Shaping a minibinder against a T9SS sorting domain protein

The starting design was a helical minibinder of 80 residues, modelled against a T9SS type A sorting domain-containing protein from Emticicia sp. CRIBPO. Its third and fourth helices lay against the target's strands and neighbouring loops, while its first helix reached the beginning of the target chain.

The target, possibly a single domain of the full protein: DYSKTETILIDAQSIQWVSLYPNPVTDYFALKADESMVIRRVDIYDQKGNLVLSTQEKPFTRINVEKLNAGIYQVKVTGNEGEISIQRMVKK

The starting binder: SKYAKELYEAGAKLLIDILEKGKDNYSEKDLKKEVKKTFKPYPNDVFANIIQHVLTDPELSDKEKIKSFKSVLNYIAKNQ

Predicted structure:
Amino acid sequence: DYSKTETILIDAQSIQWVSLYPNPVTDYFALKADESMVIRRVDIYDQKGNLVLSTQEKPFTRINVEKLNAGIYQVKVTGNEGEISIQRMVKK
Amino acid sequence: SKYAKELYEAGAKLLIDILEKGKDNYSEKDLKKEVKKTFKPYPNDVFANIIQHVLTDPELSDKEKIKSFKSVLNYIAKNQ
Repeated sequence: DYSKTETILIDAQSIQWVSLYPNPVTDYFALKADESMVIRRVDIYDQKGNLVLSTQEKPFTRINVEKLNAGIYQVKVTGNEGEISIQRMVKK
Repeated sequence: SKYAKELYEAGAKLLIDILEKGKDNYSEKDLKKEVKKTFKPYPNDVFANIIQHVLTDPELSDKEKIKSFKSVLNYIAKNQ
């Protein structure tokens, strides 16, 4: 139903609460969350949707991606209350 | 994603179905089955796989799964 689909879209708030740098990345990247937000987990998916890295190890300021092949990845950052930020990462 | 529009529509329809039927009408086995069926046409799509991971994630509560699912759908919608 058209109206139900639009309701979900309107109800789904997109809040950018984390930044990822550097991007492009070679070996390591950092995540910086808004001061009020706490990162619980980071999951990295390749272009086929395979989970290639998952970490809960704090701090999230030096995440090692040396072993990943060059390409485009989706980085899913999960907050303590289920908040999600998805970041597009270019690995060199 | 090459299937971004179709994926969003399939995902939104599944989300609406979950919300309307409630937990009493969706066992964990039934949910996994319905998720797999919904995203079977998109076996190598990154967002289809992210949605499946979110909905089957044992570390997320039911409420967190729904919140995360909505967030992924919103991301798909904004990046079409």

On helix 3 of the binder, I50 and H53 rested against target Y45, and V46 and F47 met target Q74. In the following loop, binder D57 and E59 formed salt bridges with target R41. Along helix 4, binder E64 paired with target R40, and binder S68, S71, V72 and Y75 followed the target strand carrying G82, I84 and I86. All structures and outcomes here were computed, and none was measured in a laboratory. Each mutant was made from the best design so far and compared with it.

The first mutant carried D57A, in the binder loop between helices 3 and 4, where the aspartate had paired with target R41. The prediction for D57A: a far worse binder. The model could no longer place the binder on the target with confidence. Alanine has neither the charge nor the reach to engage an arginine, so the salt bridge was probably an important anchor. D57 was retained.

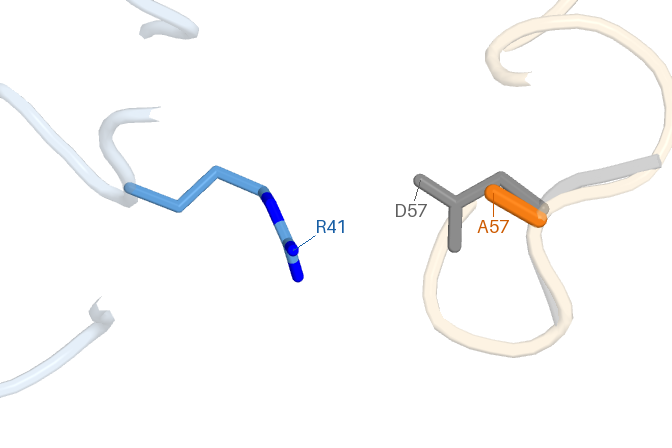
The binder change D57A beside target R41, with the old side chain in gray, the new one in orange and the target's residues in blue. Only one of the repeated predictions is pictured each time, with dashes for its possible hydrogen bonds; the text counts only contacts that most of the models share.

The next mutant combined I16R, F47H and H53Y. Binder I16, on helix 1, had leaned on target K4 and I8, while F47 and H53, on helix 3, had touched target Q74 and Y45 respectively. With these changes, the predicted affinity for the target fell steeply. No reliable arrangement of the complex emerged. An arginine near target K4 might have been repelled, and the exchanged rings might have fitted poorly, but the effects could not be separated. None of the changes was kept.

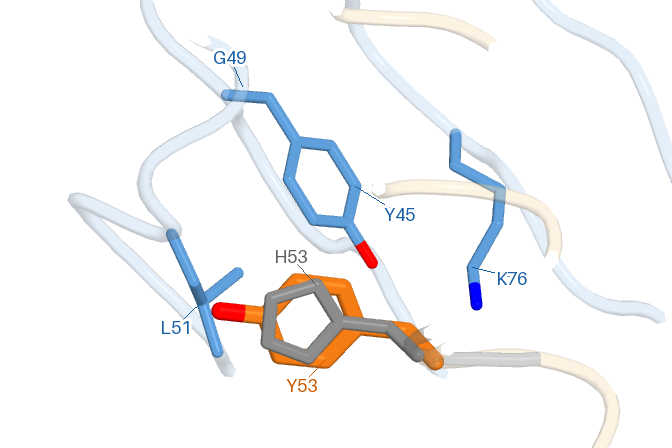
The binder change H53Y, with target Y45, G49, L51 and K76.

N74S shortened a polar side chain on binder helix 4, where the asparagine had made a hydrogen bond to target S14. After this change, the complex was expected to form about as readily as before. The serine bonded to the backbone of target A12 and S14 and lay against A12 and Q13. One small polar residue could apparently stand in for another beside this loop. The starting design remained the best design so far.

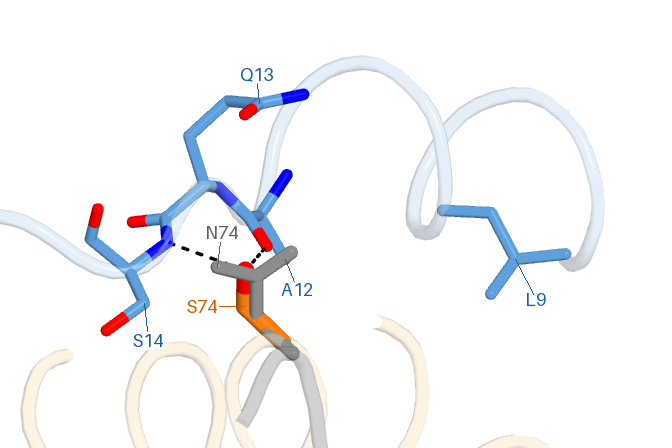
The binder change N74S, with target L9, A12, Q13 and S14.

F47N, E64R and Y75M were then made together. Binder F47 had contacted target Q74. On helix 4, E64 had paired with target R40 and touched G82, while Y75 had hydrogen bonded to target Q74 and rested on I86. Per the model, these changes probably impaired recognition of the target severely. The binder was left without a trustworthy position. Reversing a charge beside R40 and removing aromatic rings near Q74 were both plausible causes, and this mutant could not distinguish them. It was set aside.

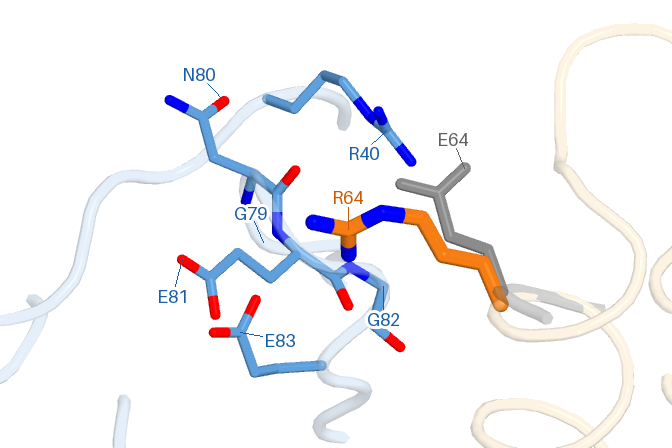
The binder change E64R, laid onto the earlier design's pose, with target R40 and G79 through E83.

H53D put a short acidic side chain on binder helix 3, where the histidine had lain against target Y45. The computed verdict on H53D: a better binder. The aspartate stayed against Y45 and added a hydrogen bond to it. Binder V46 now touched Y45 too, binder N49 moved its hydrogen bond from the backbone of target K48 to that of G49, and binder K67 gained a salt bridge with target E83. A carboxylate is a good acceptor for a tyrosine hydroxyl, which likely helped seat the helix. This mutant became the best design so far.

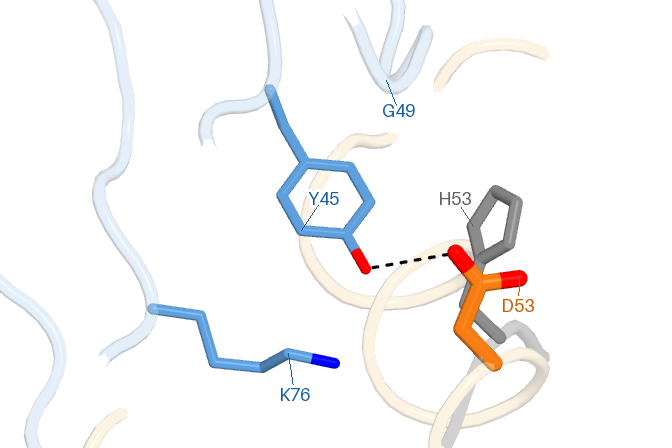
The binder change H53D, with target Y45, G49 and K76.

On that background came E59Y, L73F and K78E. In the binder loop, E59 had paired with target R41 and hydrogen bonded to Q56. On helix 4, L73 had touched target L9, and K78 had lain against target S14 and bonded to it. With these changes, the modelled affinity rose. Yet Y59 only grazed target R40, F73 had no lasting contact with the target, and E78 merely brushed target Q13 and S14.

Elsewhere, binder S68 gained a hydrogen bond between its backbone and that of target G82, binder K70 reached target I8, and binder K67 switched its salt bridge from target E83 to E81. Helix 4 may have settled more favorably, but the new side chains' own contacts did not explain the gain, and no single change could take the credit. All three were carried forward alongside H53D.

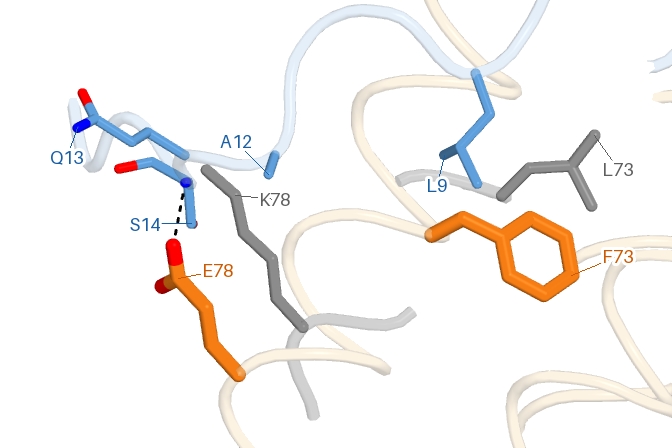
The binder changes K78E and L73F, with target L9, A12, Q13 and S14.

D53E added a methylene group to the helix 3 aspartate that lay against target Y45 and hydrogen bonded to it. Once the binder underwent D53E, its complex was predicted to form far less readily. The model found no convincing placement for it. Since the charge was unchanged, the likely issue was geometry: glutamate may have carried its carboxylate past the spot where aspartate met the tyrosine. Even a chemically conservative change could be a large one at an interface. D53 stayed.

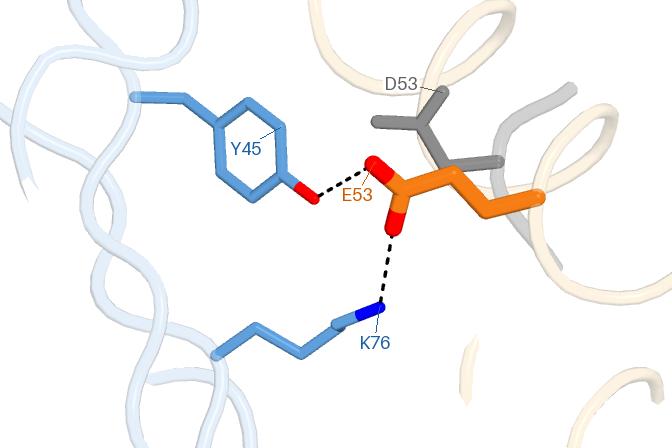
The binder change D53E, with target Y45 and K76.

Y75F removed the hydroxyl from a tyrosine on binder helix 4, which in the best design so far rested on target I86. In the model's view, Y75F probably did great harm to recognition of the target. The phenylalanine still touched I86, while binder F47 lost its contact with target Q74 and binder K67 regained a salt bridge with target E83. These shifts did not readily explain so large a loss. The hydroxyl may have suited the polar surroundings of Q74, although the hydrogen bond seen there in the starting design was already absent before this change. The tyrosine was kept.

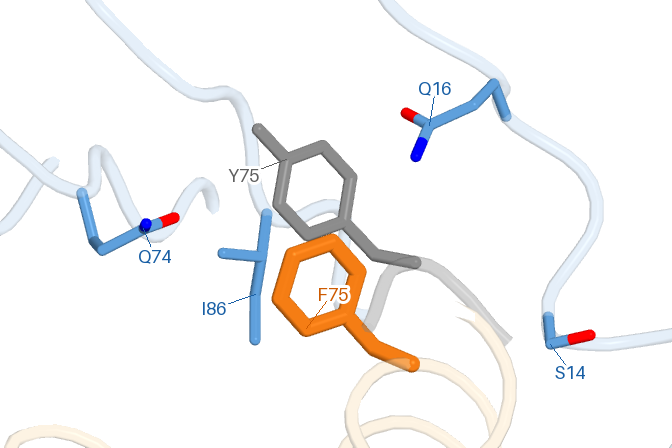
The binder change Y75F, with target S14, Q16, Q74 and I86.

E64R was next made alone. This glutamate on binder helix 4 had formed a salt bridge with target R40 and lain against E81 and G82. The prediction for E64R: a much worse binder. The arginine still touched E81 and G82, and it paired with E81 in place of R40. Meanwhile binder K67 lost its own bridge to E81, binder S68 lost the bond between its backbone and that of target G82, and binder N74 lost a hydrogen bond to the backbone of target Q13. The new salt bridge seemed a poor substitute, probably because R40 called for an acidic partner. The change was dropped.

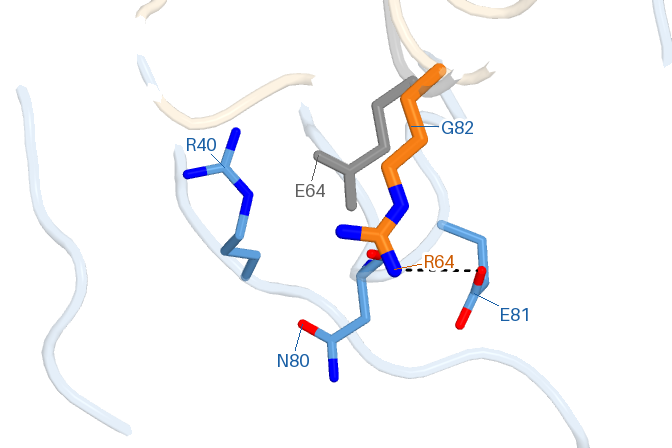
The binder change E64R, with target R40, N80, E81 and G82.

N44E altered the binder loop just before helix 3, where the asparagine had rested against target K48. With N44E, the computed affinity fell sharply. The glutamate made only glancing contact with target Q47 and K48, and no salt bridge appeared. Placing an acid near a lysine thus did not guarantee a pair. The shorter, neutral asparagine may have fitted the loop better, though the contacts left the size of the loss unexplained. N44 remained.

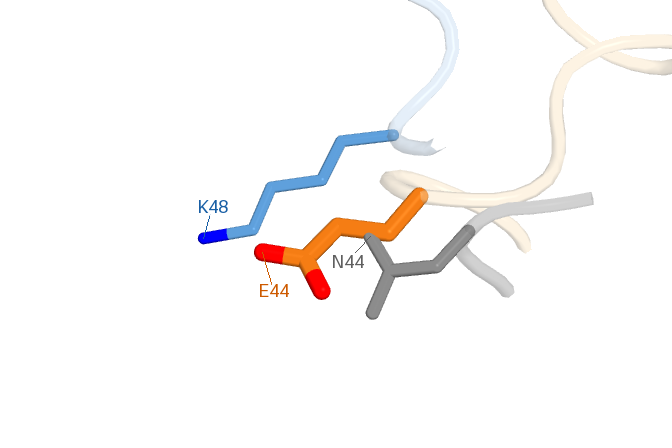
The binder change N44E beside target K48.

Another mutant joined I50F, E64S and N74Y. Binder I50, on helix 3, had pressed against target Y45. On helix 4, E64 had paired with target R40 while touching E81 and G82, and N74 had lain along target A12, Q13 and S14, bonding to the backbone of Q13. After these changes, the complex was expected to form much less readily. No dependable binding geometry was found. The larger rings might have crowded the interface, and serine could not supply a charge for R40, but the blame could not be apportioned. The best design so far was unchanged.

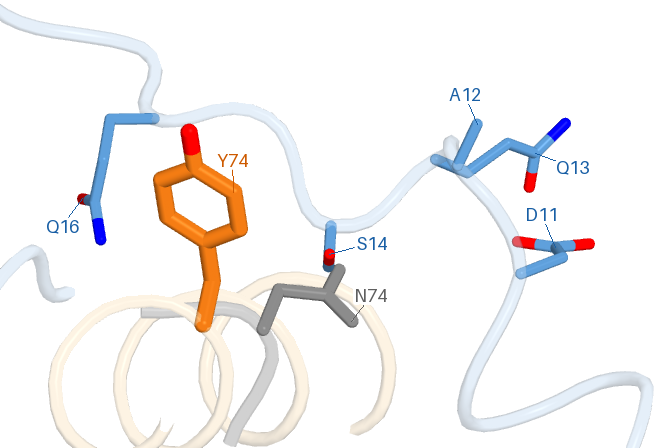
The binder change N74Y, with target D11, A12, Q13, S14 and Q16.

S68Y placed an aromatic ring on binder helix 4, where the serine had touched target I84 and hydrogen bonded to the backbone of target G82 through both its side chain and its own backbone. Per the model, S68Y probably weakened recognition of the target greatly. The binder's position became uncertain. Backbones close enough to bond leave little space between them, so a tyrosine likely could not fit where the serine had. S68 was retained.

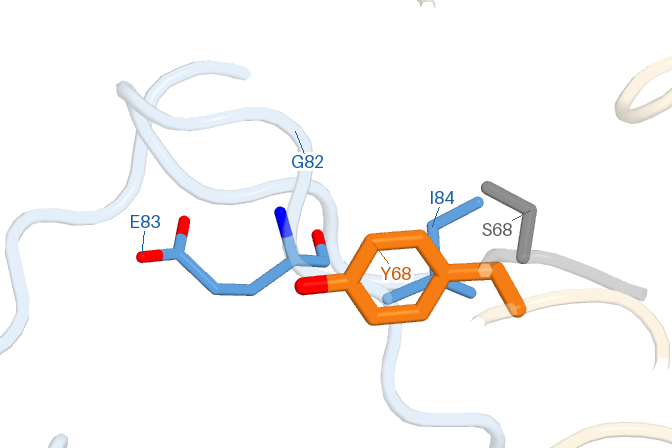
The binder change S68Y, with target G82, E83 and I84.

S71D lay one turn further along that helix, where the serine had touched target I84 and hydrogen bonded to its backbone. The modelled result of S71D: a better binder. The aspartate made the same kinds of contact with I84, while binder K67 lost its salt bridge with target E81 and binder N74 lost its bond to the backbone of target Q13. The contacts alone did not account for the improvement. One possibility was that a carboxylate accepted the backbone hydrogen bond more effectively than a hydroxyl had. S71D joined the best design so far.

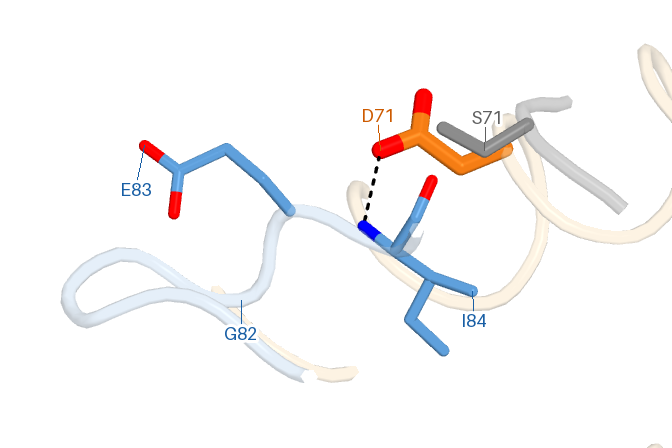
The binder change S71D, with target G82, E83 and I84.

D71I exchanged that aspartate, which lay on target I84 and bonded to its backbone, for a branched hydrocarbon. With D71I, the predicted affinity dropped a long way. The isoleucine still touched I84 but made no hydrogen bond. Binder E64 lost its bridge to target R40 and binder K67 left target G82 and E83, although binder Y75 gained a hydrogen bond to target Q74 and contact with Q74 and Q87. Taken together, serine, aspartate and isoleucine suggested that this position needed a polar partner for the backbone of I84, despite that residue's greasy side chain. D71 stayed.

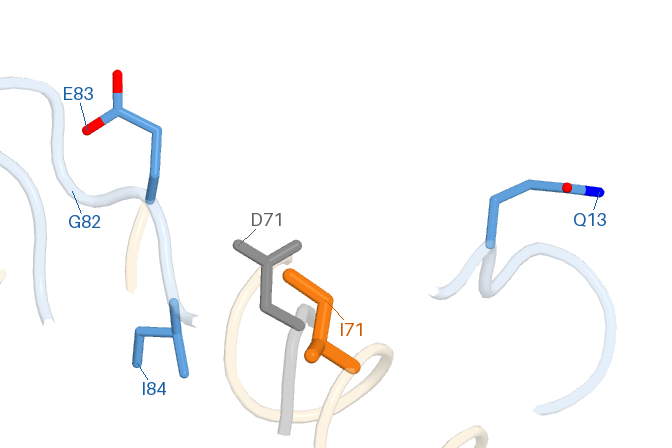
The binder change D71I, with target Q13, G82, E83 and I84.

E64L put a neutral, hydrophobic residue in place of the helix 4 glutamate that paired with target R40 and touched E81 and G82. Once the binder underwent E64L, its complex was predicted to form far less readily. The model could not settle on how the proteins met. Leucine removed the negative charge without adding a positive one, so this result and that of E64R pointed to the pairing with R40 as the likely requirement. The glutamate was kept.

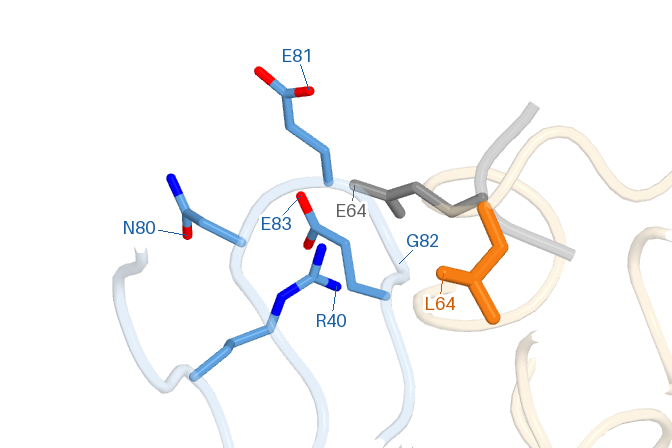
The binder change E64L, laid onto the earlier design's pose, with target R40, N80, E81, G82 and E83.

I50Y introduced a tyrosine on binder helix 3, where the isoleucine had sat against target Y45. According to the model, I50Y probably impaired recognition of the target badly. It yielded no credible docked arrangement. The longer, rigid side chain may have been too bulky for the space beside Y45. The earlier mutant containing I50F was consistent with that reading, although its other changes prevented a firm conclusion. I50 was retained.

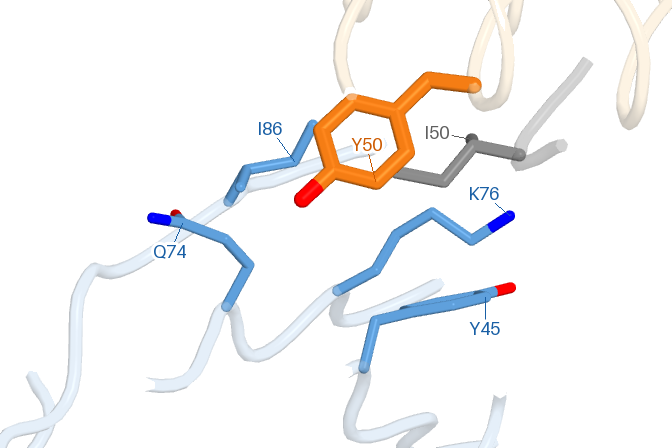
The binder change I50Y, with target Y45, Q74, K76 and I86.

The best design overall was therefore the one completed by S71D, carrying H53D, E59Y, S71D, L73F and K78E. It was predicted to be a far better binder than the starting design, and its interface was modelled with confidence. In that complex, binder E78 lay against target S14 and hydrogen bonded to its side chain and backbone, while binder N74 bonded to the backbone of target D11.

The final binder: SKYAKELYEAGAKLLIDILEKGKDNYSEKDLKKEVKKTFKPYPNDVFANIIQDVLTDPYLSDKEKIKSFKDVFNYIAENQ

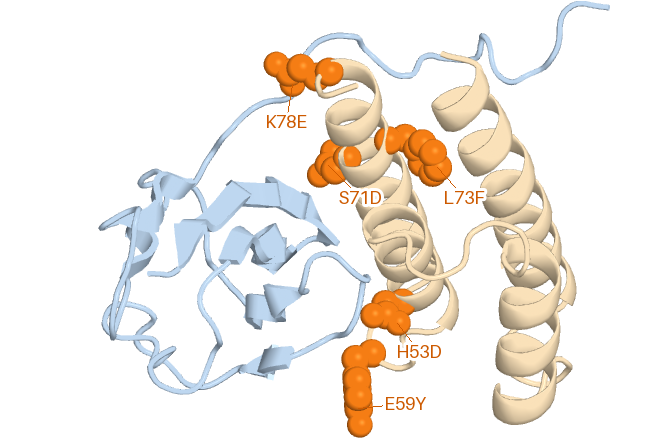
The whole final complex, with the target in pale blue, the binder in pale orange and the side chains that differ from the start as orange spheres.

For this target, the predictions favored acidic binder residues at positions 57 and 64, facing target R41 and R40. Around target Y45 they favored a compact hydrophobic residue, isoleucine, at binder position 50, and a short hydrogen bond acceptor, aspartate, at 53. Along the target strand from G82 to I86, they favored a small serine at binder position 68, a polar side chain able to bond to backbone at 71, with aspartate the best tried, and tyrosine over phenylalanine at 75. Asparagine was preferred to glutamate at binder position 44, whereas 74 accepted asparagine or serine. Binder Y59, F73 and E78 were supported only as a group. The predictions argued against removing the acids that met the target's arginines, lengthening the acid at 53, placing bulky rings at 50 or 68, and trading the hydrogen bond at 71 for hydrophobic contact alone.